Side-chain replacements in a minibinder for a Chloroflexota metal-sensitive transcriptional regulator

The starting design was a 94-residue helical minibinder that lay with its third and fourth helices against a metal-sensitive transcriptional regulator from a Chloroflexota bacterium. All structures and binding effects described here were computed, not measured.

Target sequence: MSDASSDRQRDEILNRLRRVEGQIRGIQRMVEQGRDCEAIVTQLLAARAALSKAGLEIMSTHIEHCLTVERDGTGPSGLDRVVSYFLQFAEPPAQAPCIGDEDLSRPG

Starting binder sequence: DELVLSEEMAEELLEEIDEQIEEAEEEGDSEREVEFLRFLRRRVARKIRRGETRQADFAPIFRDIARRIPKMSPAARRRIGRIVILTLRLFANA

Structure prediction before any mutation:
Amino acid sequence: MSDASSDRQRDEILNRLRRVEGQIRGIQRMVEQGRDCEAIVTQLLAARAALSKAGLEIMSTHIEHCLTVERDGTGPSGLDRVVSYFLQFAEPPAQAPCIGDEDLSRPG
Amino acid sequence: DELVLSEEMAEELLEEIDEQIEEAEEEGDSEREVEFLRFLRRRVARKIRRGETRQADFAPIFRDIARRIPKMSPAARRRIGRIVILTLRLFANA
């Protein structure tokens, strides 16, 4: 089976993950530099969005494979799993406000 | 940083659903399965009209899909799978 299309999908996922890795490194530097909480959280939210996009790309690739080789069976289909994962991404856990026990404004 | 579909992306999703409905009718899918696709189209069209195109706004639609999966024929799973794939790809590029 040709892997050219699969290689492009893999490269796109890796590129998205590398982008997130760079964003995390940037956030680490902001914390080391003592940047204020608003600046750090803004970058963290951007990194979260980028990671979510990587997850969506992974899930779409997974469904595509499952649909091409799926046959009747006793277990849940790949569609079940991906719909469940989409719901987990769409309904984020209770978001912590920038108040309470976590204070990112302190130097390390 | 909520993922939100642009108007153009949301219309692309409606076009995909319309394509799947047309193919389902041409291939003789059951009336019940075609009706579910039309139901999904109405849900998505309503979201677009209301400007509710954030990822979280689509959660109820995906819950409806999840409830129907055990009852889907292989053809229905394939069609719903294509709609889901496009939805995921649109949000990945939002």

From the binder's third helix, Gln55, Phe58 and Phe62 gathered around target Phe86, and Arg63 formed a salt bridge with target Glu91. From the fourth, Val84, Ile85 and Leu88 covered a largely nonpolar surface that included target Met59, Ile63 and Leu79, while Arg89 paired with target Glu64. The binder's C-terminal residues hydrogen-bonded to target Arg16 and Lys53. Replacements always refer to the binder.

With L3Y, F62V and R89A in place, the target was predicted to be engaged far worse than by the starting design. Binder Leu3, in the N-terminal loop, had rested on target Lys53, Phe62 on target Val83, Phe86 and Leu87, and Arg89 had paired with Glu64. The mutant could not be placed reliably, so its contacts were unknown. Lost nonpolar bulk and a lost charge pair were plausible causes, but could not be separated from each other or from L3Y.

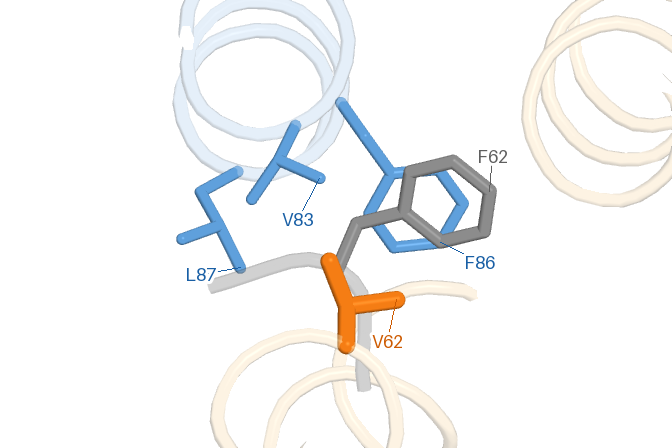
F62V beside target Val83, Phe86 and Leu87, with the old side chain gray, the new one orange and target residues blue. The close-ups each come from a single predicted structure, whose polar contacts are dashed; the description keeps to bonds found in a majority of the models.

For A66I, R77K and I80F, the model indicated essentially unaltered binding. In the third helix, Ile66 reached target Val83, Ser84 and Leu87, where alanine had only grazed Val83. In the fourth, Lys77 exchanged arginine's faint contacts for a hydrogen bond to the backbone of target Thr74 and contact with Pro76, but Phe80 lost isoleucine's hold on target Leu79. Gains and losses may have cancelled, and the starting design was retained.

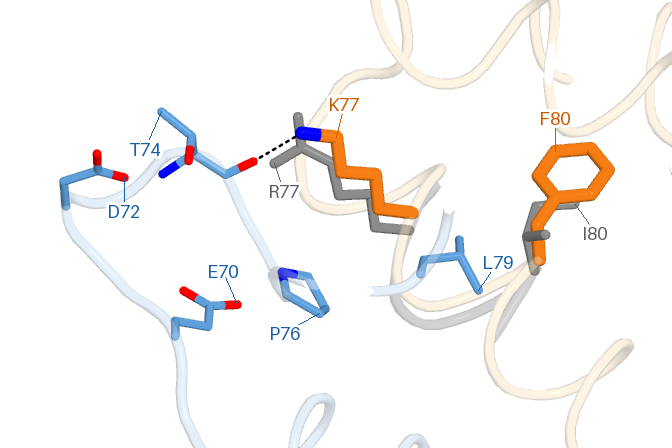
R77K and I80F with target Glu70, Asp72, Thr74, Pro76 and Leu79.

The combination of Q55M and R78F was predicted to improve binding. Met55 kept glutamine's contacts with target Phe86, Phe89 and Ala90 and added Leu56, as might be expected when a flexible nonpolar chain replaces an amide among hydrophobic neighbours. Phe78, in the fourth helix, only brushed target Leu67, as arginine had. The contacts pointed toward Met55, although this mutant did not separate the two replacements. Both entered the best design so far.

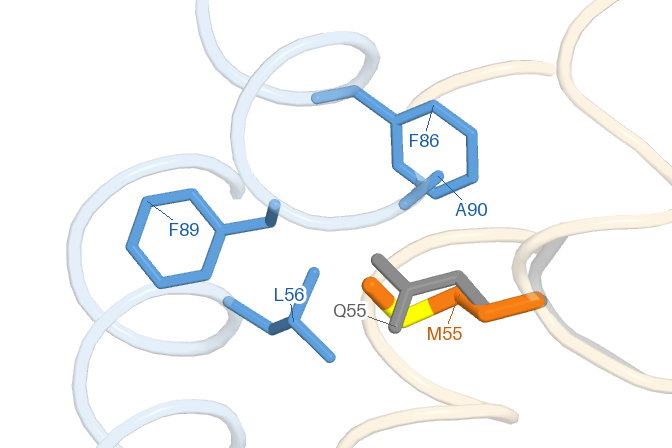
Q55M with target Leu56, Phe86, Phe89 and Ala90.

It appeared that I85L left predicted affinity higher. Leucine preserved isoleucine's contacts with target Ile63 and Glu64 and also reached Ser60. Elsewhere, binder Arg77 gained a salt bridge to target Glu70 and Phe78 settled against target Arg71, while Leu88 lost contact with Ser60. Leucine branches farther from the backbone and suits a helix better, which may have eased the seating of the fourth helix. I85L was carried forward.

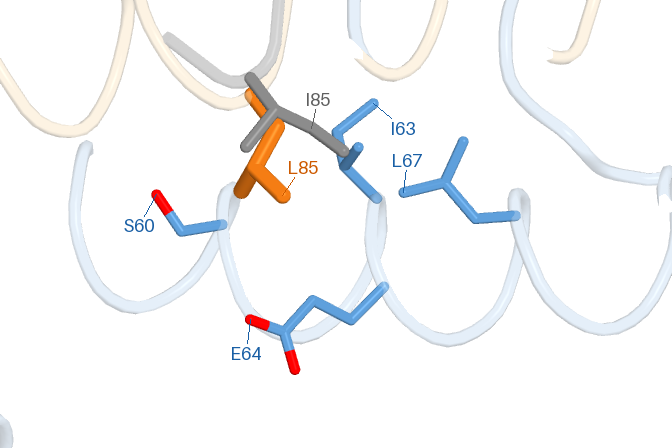
I85L with target Ser60, Ile63, Glu64 and Leu67.

Carrying L3K and L88R, the binder was predicted to engage the target far worse than the best design so far. Leu3 had lain against target Lys53 and Leu88 against target Met59 and Phe86, and the mutant yielded no dependable arrangement of the complex. Either new positive charge could have been responsible, one being set beside a lysine and the other against a hydrophobic surface.

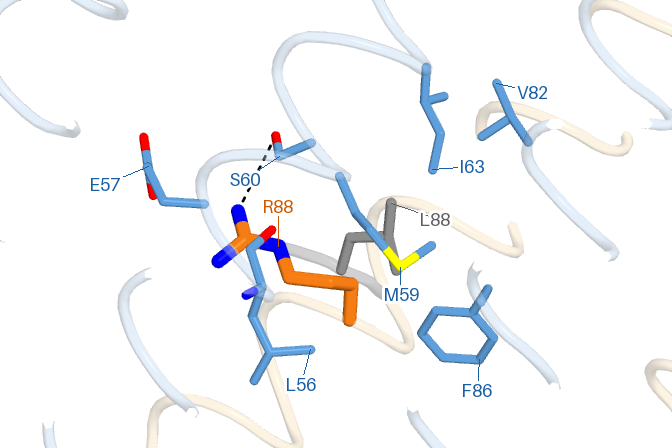
L88R with target Leu56, Glu57, Met59, Ser60, Ile63, Val82 and Phe86.

Modelling of D1E, F78L and L85P gave severely impaired binding. Glu1 lost the salt bridge that the N-terminal aspartate had by then formed with target Arg48. Leu78 kept target Arg71 but gave up phenylalanine's contacts with Leu67 and Glu70. Pro85 still touched target Ser60, Ile63 and Glu64, and new polar contacts appeared, including a salt bridge from binder Arg89 to target Glu57. Proline lacks the backbone amide hydrogen that a helix needs, so strain in the fourth helix may have added to the losses.

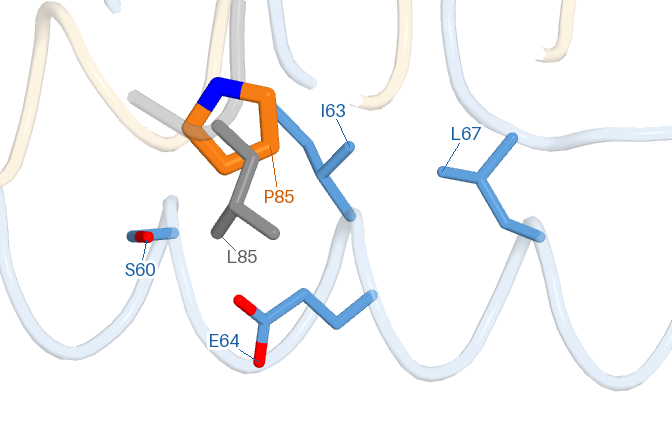
L85P with target Ser60, Ile63, Glu64 and Leu67.

The next mutant combined R63L and L85I, and its predicted binding worsened sharply. Arg63 had lain along target Leu87 and paired with Glu91, whereas leucine scarcely reached Leu87 and could form no salt bridge. Ile85 touched target Ile63, Glu64 and Leu67 but no longer Ser60. Reversing the earlier gain at position 85 probably explained part of the decline, and the lost charge pair may have deepened it.

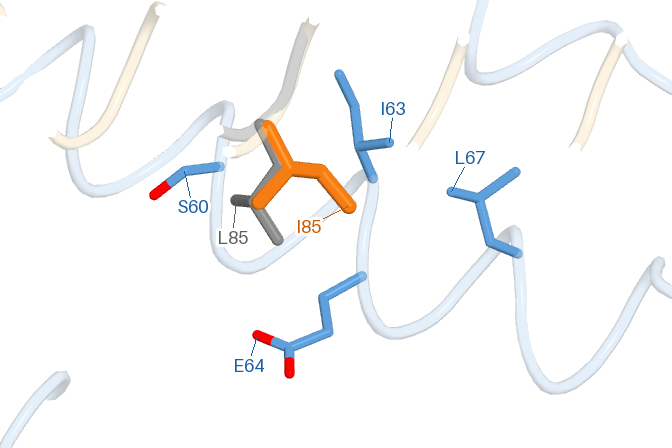
L85I with target Ser60, Ile63, Glu64 and Leu67.

M55W, A59V and F78I together seemed to leave computed affinity lower. Trp55 kept target Leu56, Phe86 and Ala90 but lost Phe89. Val59, in the third helix, only skimmed target Glu91, against which alanine had fitted, and Ile78 lost target Leu67. Binder Arg82 also came close to target Arg71, a like charge. Added bulk may have disturbed the fit of the third helix, though no single replacement could be blamed.

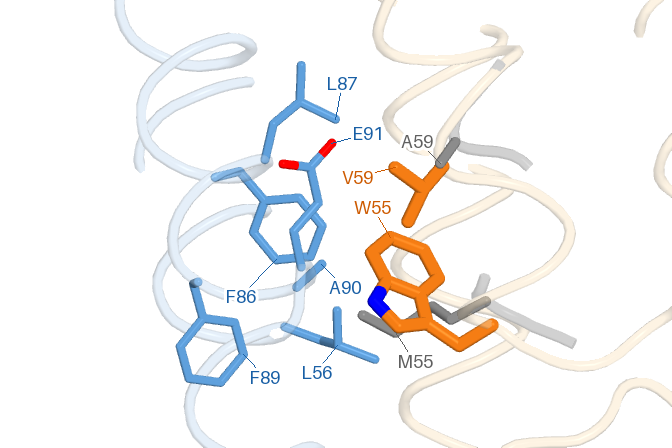
M55W and A59V with target Leu56, Phe86, Leu87, Phe89, Ala90 and Glu91.

With A92S in place, the target was predicted to be engaged about as well as by the best design so far. Near the end of the fourth helix, serine retained alanine's contact with target Leu56 but not its backbone hydrogen bond to Arg16. That bond therefore seemed to matter little. Alanine was kept.

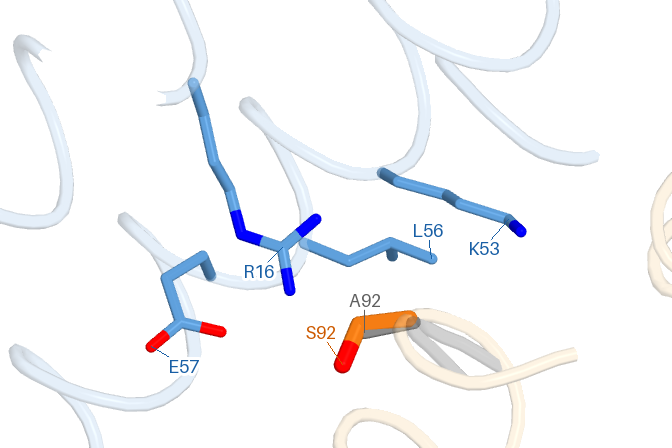
A92S with target Arg16, Lys53, Leu56 and Glu57.

For R32S, I48V and F91L, the model indicated improved binding. Positions 32 and 48, in the second helix, had no lasting contact with the target before or after. In the fourth helix, Phe91 had only loosely touched target Lys53, Leu56 and Phe86, whereas Leu91 sat against Phe86. Binder Ile80 and Val84 gained contact with target Leu79, and Leu85 with Leu67, although Val84 lost Ile63 and Arg77 no longer lay against Glu70. The smaller leucine may have let the helix settle, but the second-helix replacements could have acted through the fold. All three were carried forward.

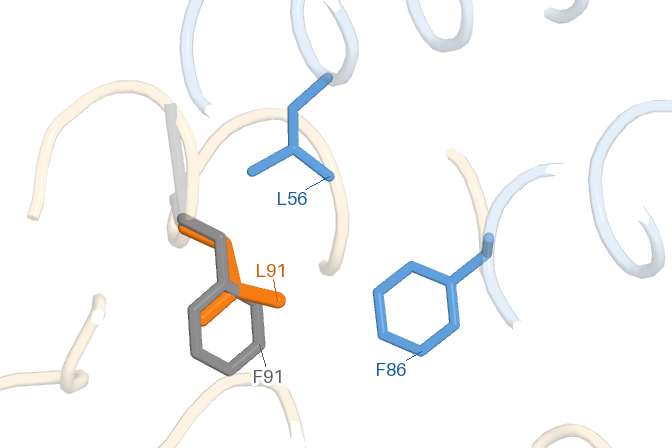
F91L with target Leu56 and Phe86.

The set M55I, I65M and A94E was predicted to worsen binding. Ile55 kept target Phe86 and Ala90 but lost Leu56 and Phe89, consistent with its shorter reach. Met65, in the third helix, lacked even isoleucine's slight contact with target Val83. At the C-terminus, Glu94 lost the backbone hydrogen bond to target Lys53 and formed no salt bridge in its place, despite the opposite charges.

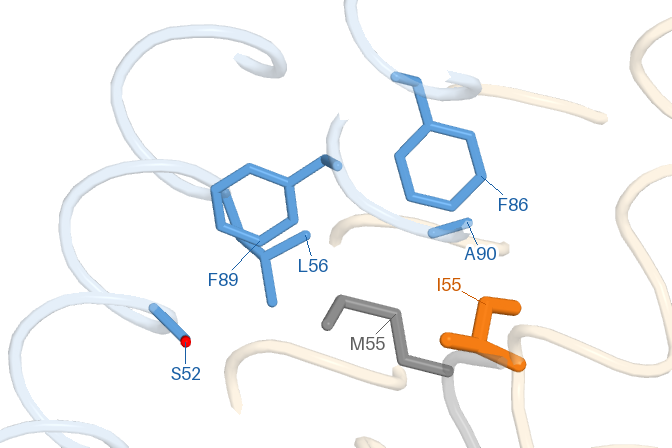
M55I with target Ser52, Leu56, Phe86, Phe89 and Ala90.

It appeared that P74S and I80W left predicted affinity lower. In the fourth helix, Pro74 had nestled against Gly73 and Thr74 of a target loop, while serine barely reached Gly73. Trp80 lost contact with target Leu79, as Phe80 had. Large rings thus seemed unable to take over that contact, but since the Phe80 mutant had held level, the loss of proline may also have mattered.

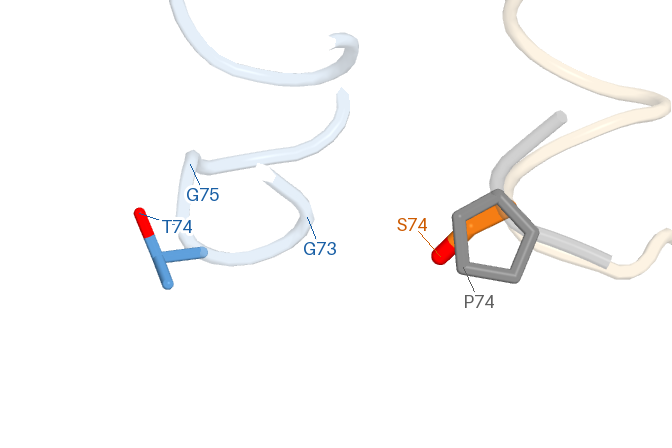
P74S with target Gly73, Thr74 and Gly75.

Once E2A was introduced, the target was predicted to be engaged about as well as before. Glu2, in the N-terminal loop, had made no persistent contact, and alanine merely brushed target Ala49 and Lys53. Binder Ala92 lost contact with target Leu56 without evident cost. Position 2 appeared peripheral, and the replacement was not adopted.

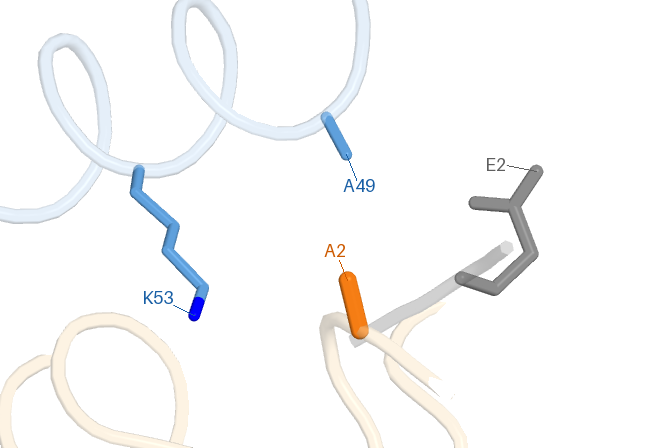
E2A with target Ala49 and Lys53, the old binder laid onto the new pose.

Modelling of M55A gave impaired binding. Alanine retained target Phe86 but lost Leu56, Phe89 and Ala90. Binder Phe58 also drew away from Phe86, and Ile80 and Val84 from target Leu79. This single replacement showed that the methionine itself contributed in the model, probably by filling the hydrophobic patch. Of the residues tried here, only methionine reached both Leu56 and Phe89.

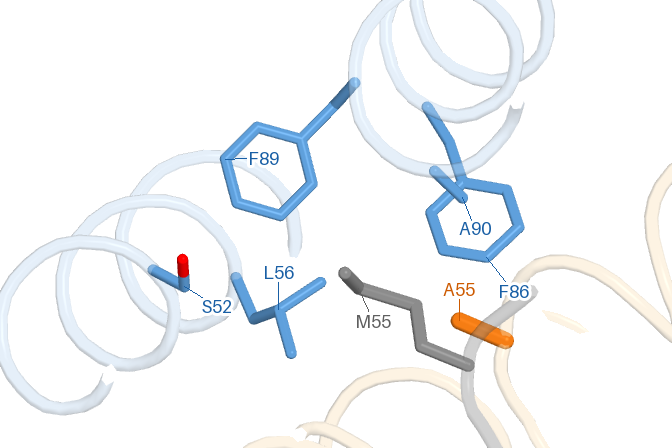
M55A with target Ser52, Leu56, Phe86, Phe89 and Ala90.

Another mutant joined L3A, A56S and L88R, and its predicted binding worsened greatly. Leu3 had contacted target Lys53, Ala56 in the third helix had grazed target Ala90, and Leu88 had covered target Met59, Ser60 and Phe86. Again no trustworthy placement emerged. Both L88R mutants behaved this way, suggesting that a buried charge was poorly tolerated, but both also lacked Leu3.

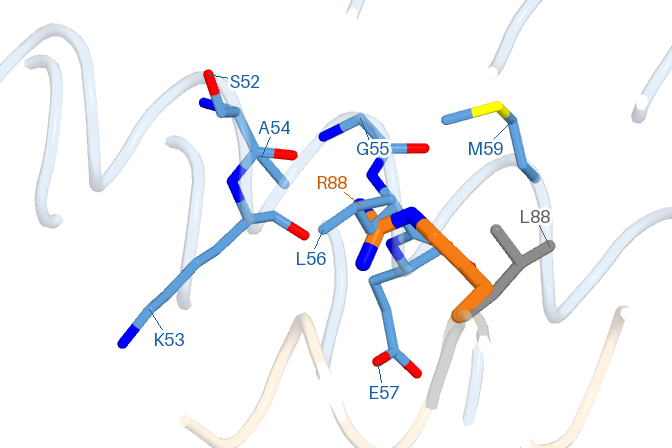
L88R with target Ser52 through Glu57 and Met59, the mutant laid onto the earlier design's pose.

I65R seemed to leave computed affinity far lower. Isoleucine had only just touched target Val83, and arginine made no stable contact, a difference too small to explain the result. However, binder Phe58, Phe62 and Val84 lost their contacts with target Phe86, Leu87 and Leu79, respectively. Ile65 may have supported the binder's own helical packing, which a charged side chain would disturb.

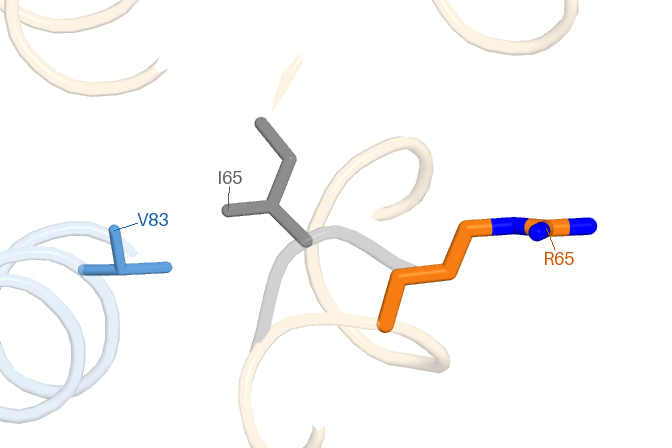
I65R with target Val83.

The best design overall carried R32S, I48V, Q55M, R78F, I85L and F91L. It was predicted to bind far better than the starting design, and its interface was modelled with confidence.

Final binder sequence: DELVLSEEMAEELLEEIDEQIEEAEEEGDSESEVEFLRFLRRRVARKVRRGETRMADFAPIFRDIARRIPKMSPAARFRIGRIVLLTLRLLANA

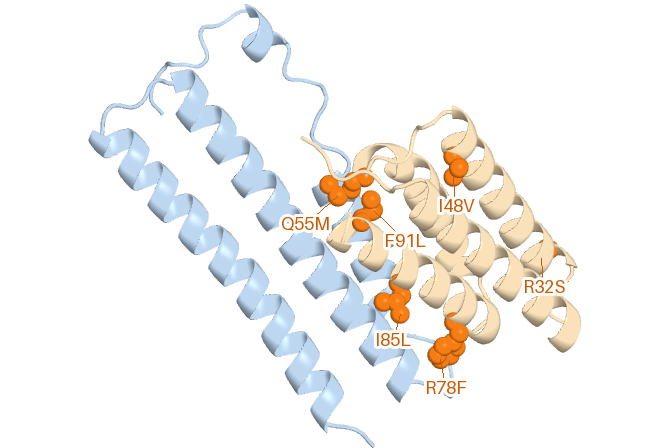
The final complex, with the target pale blue, the binder pale orange and side chains that differ from the start as orange spheres.

The predictions favored a nonpolar face spread over the binder's third and fourth helices. The clearest preferences were a long, flexible methionine at position 55, spanning target Leu56, Phe86, Phe89 and Ala90, and leucine at 85, against target Ser60, Ile63, Glu64 and Leu67. Ile65 was also worth preserving despite its slight contact. Evidence from combined replacements supported Phe62, Leu88 and Leu91 around target Phe86, Phe78 near target Leu67 and Arg71, Pro74 at the target loop, and an aliphatic residue at 80 for target Leu79. It likewise supported Leu3 against target Lys53, and Arg63 and Arg89 as partners for target Glu91 and Glu64. Positions 2 and 92 tolerated the small residues tried. The predictions disfavored alanine at 55 and arginine at 65 and, less certainly, tryptophan or isoleucine at 55, proline at 85 and arginine at 88.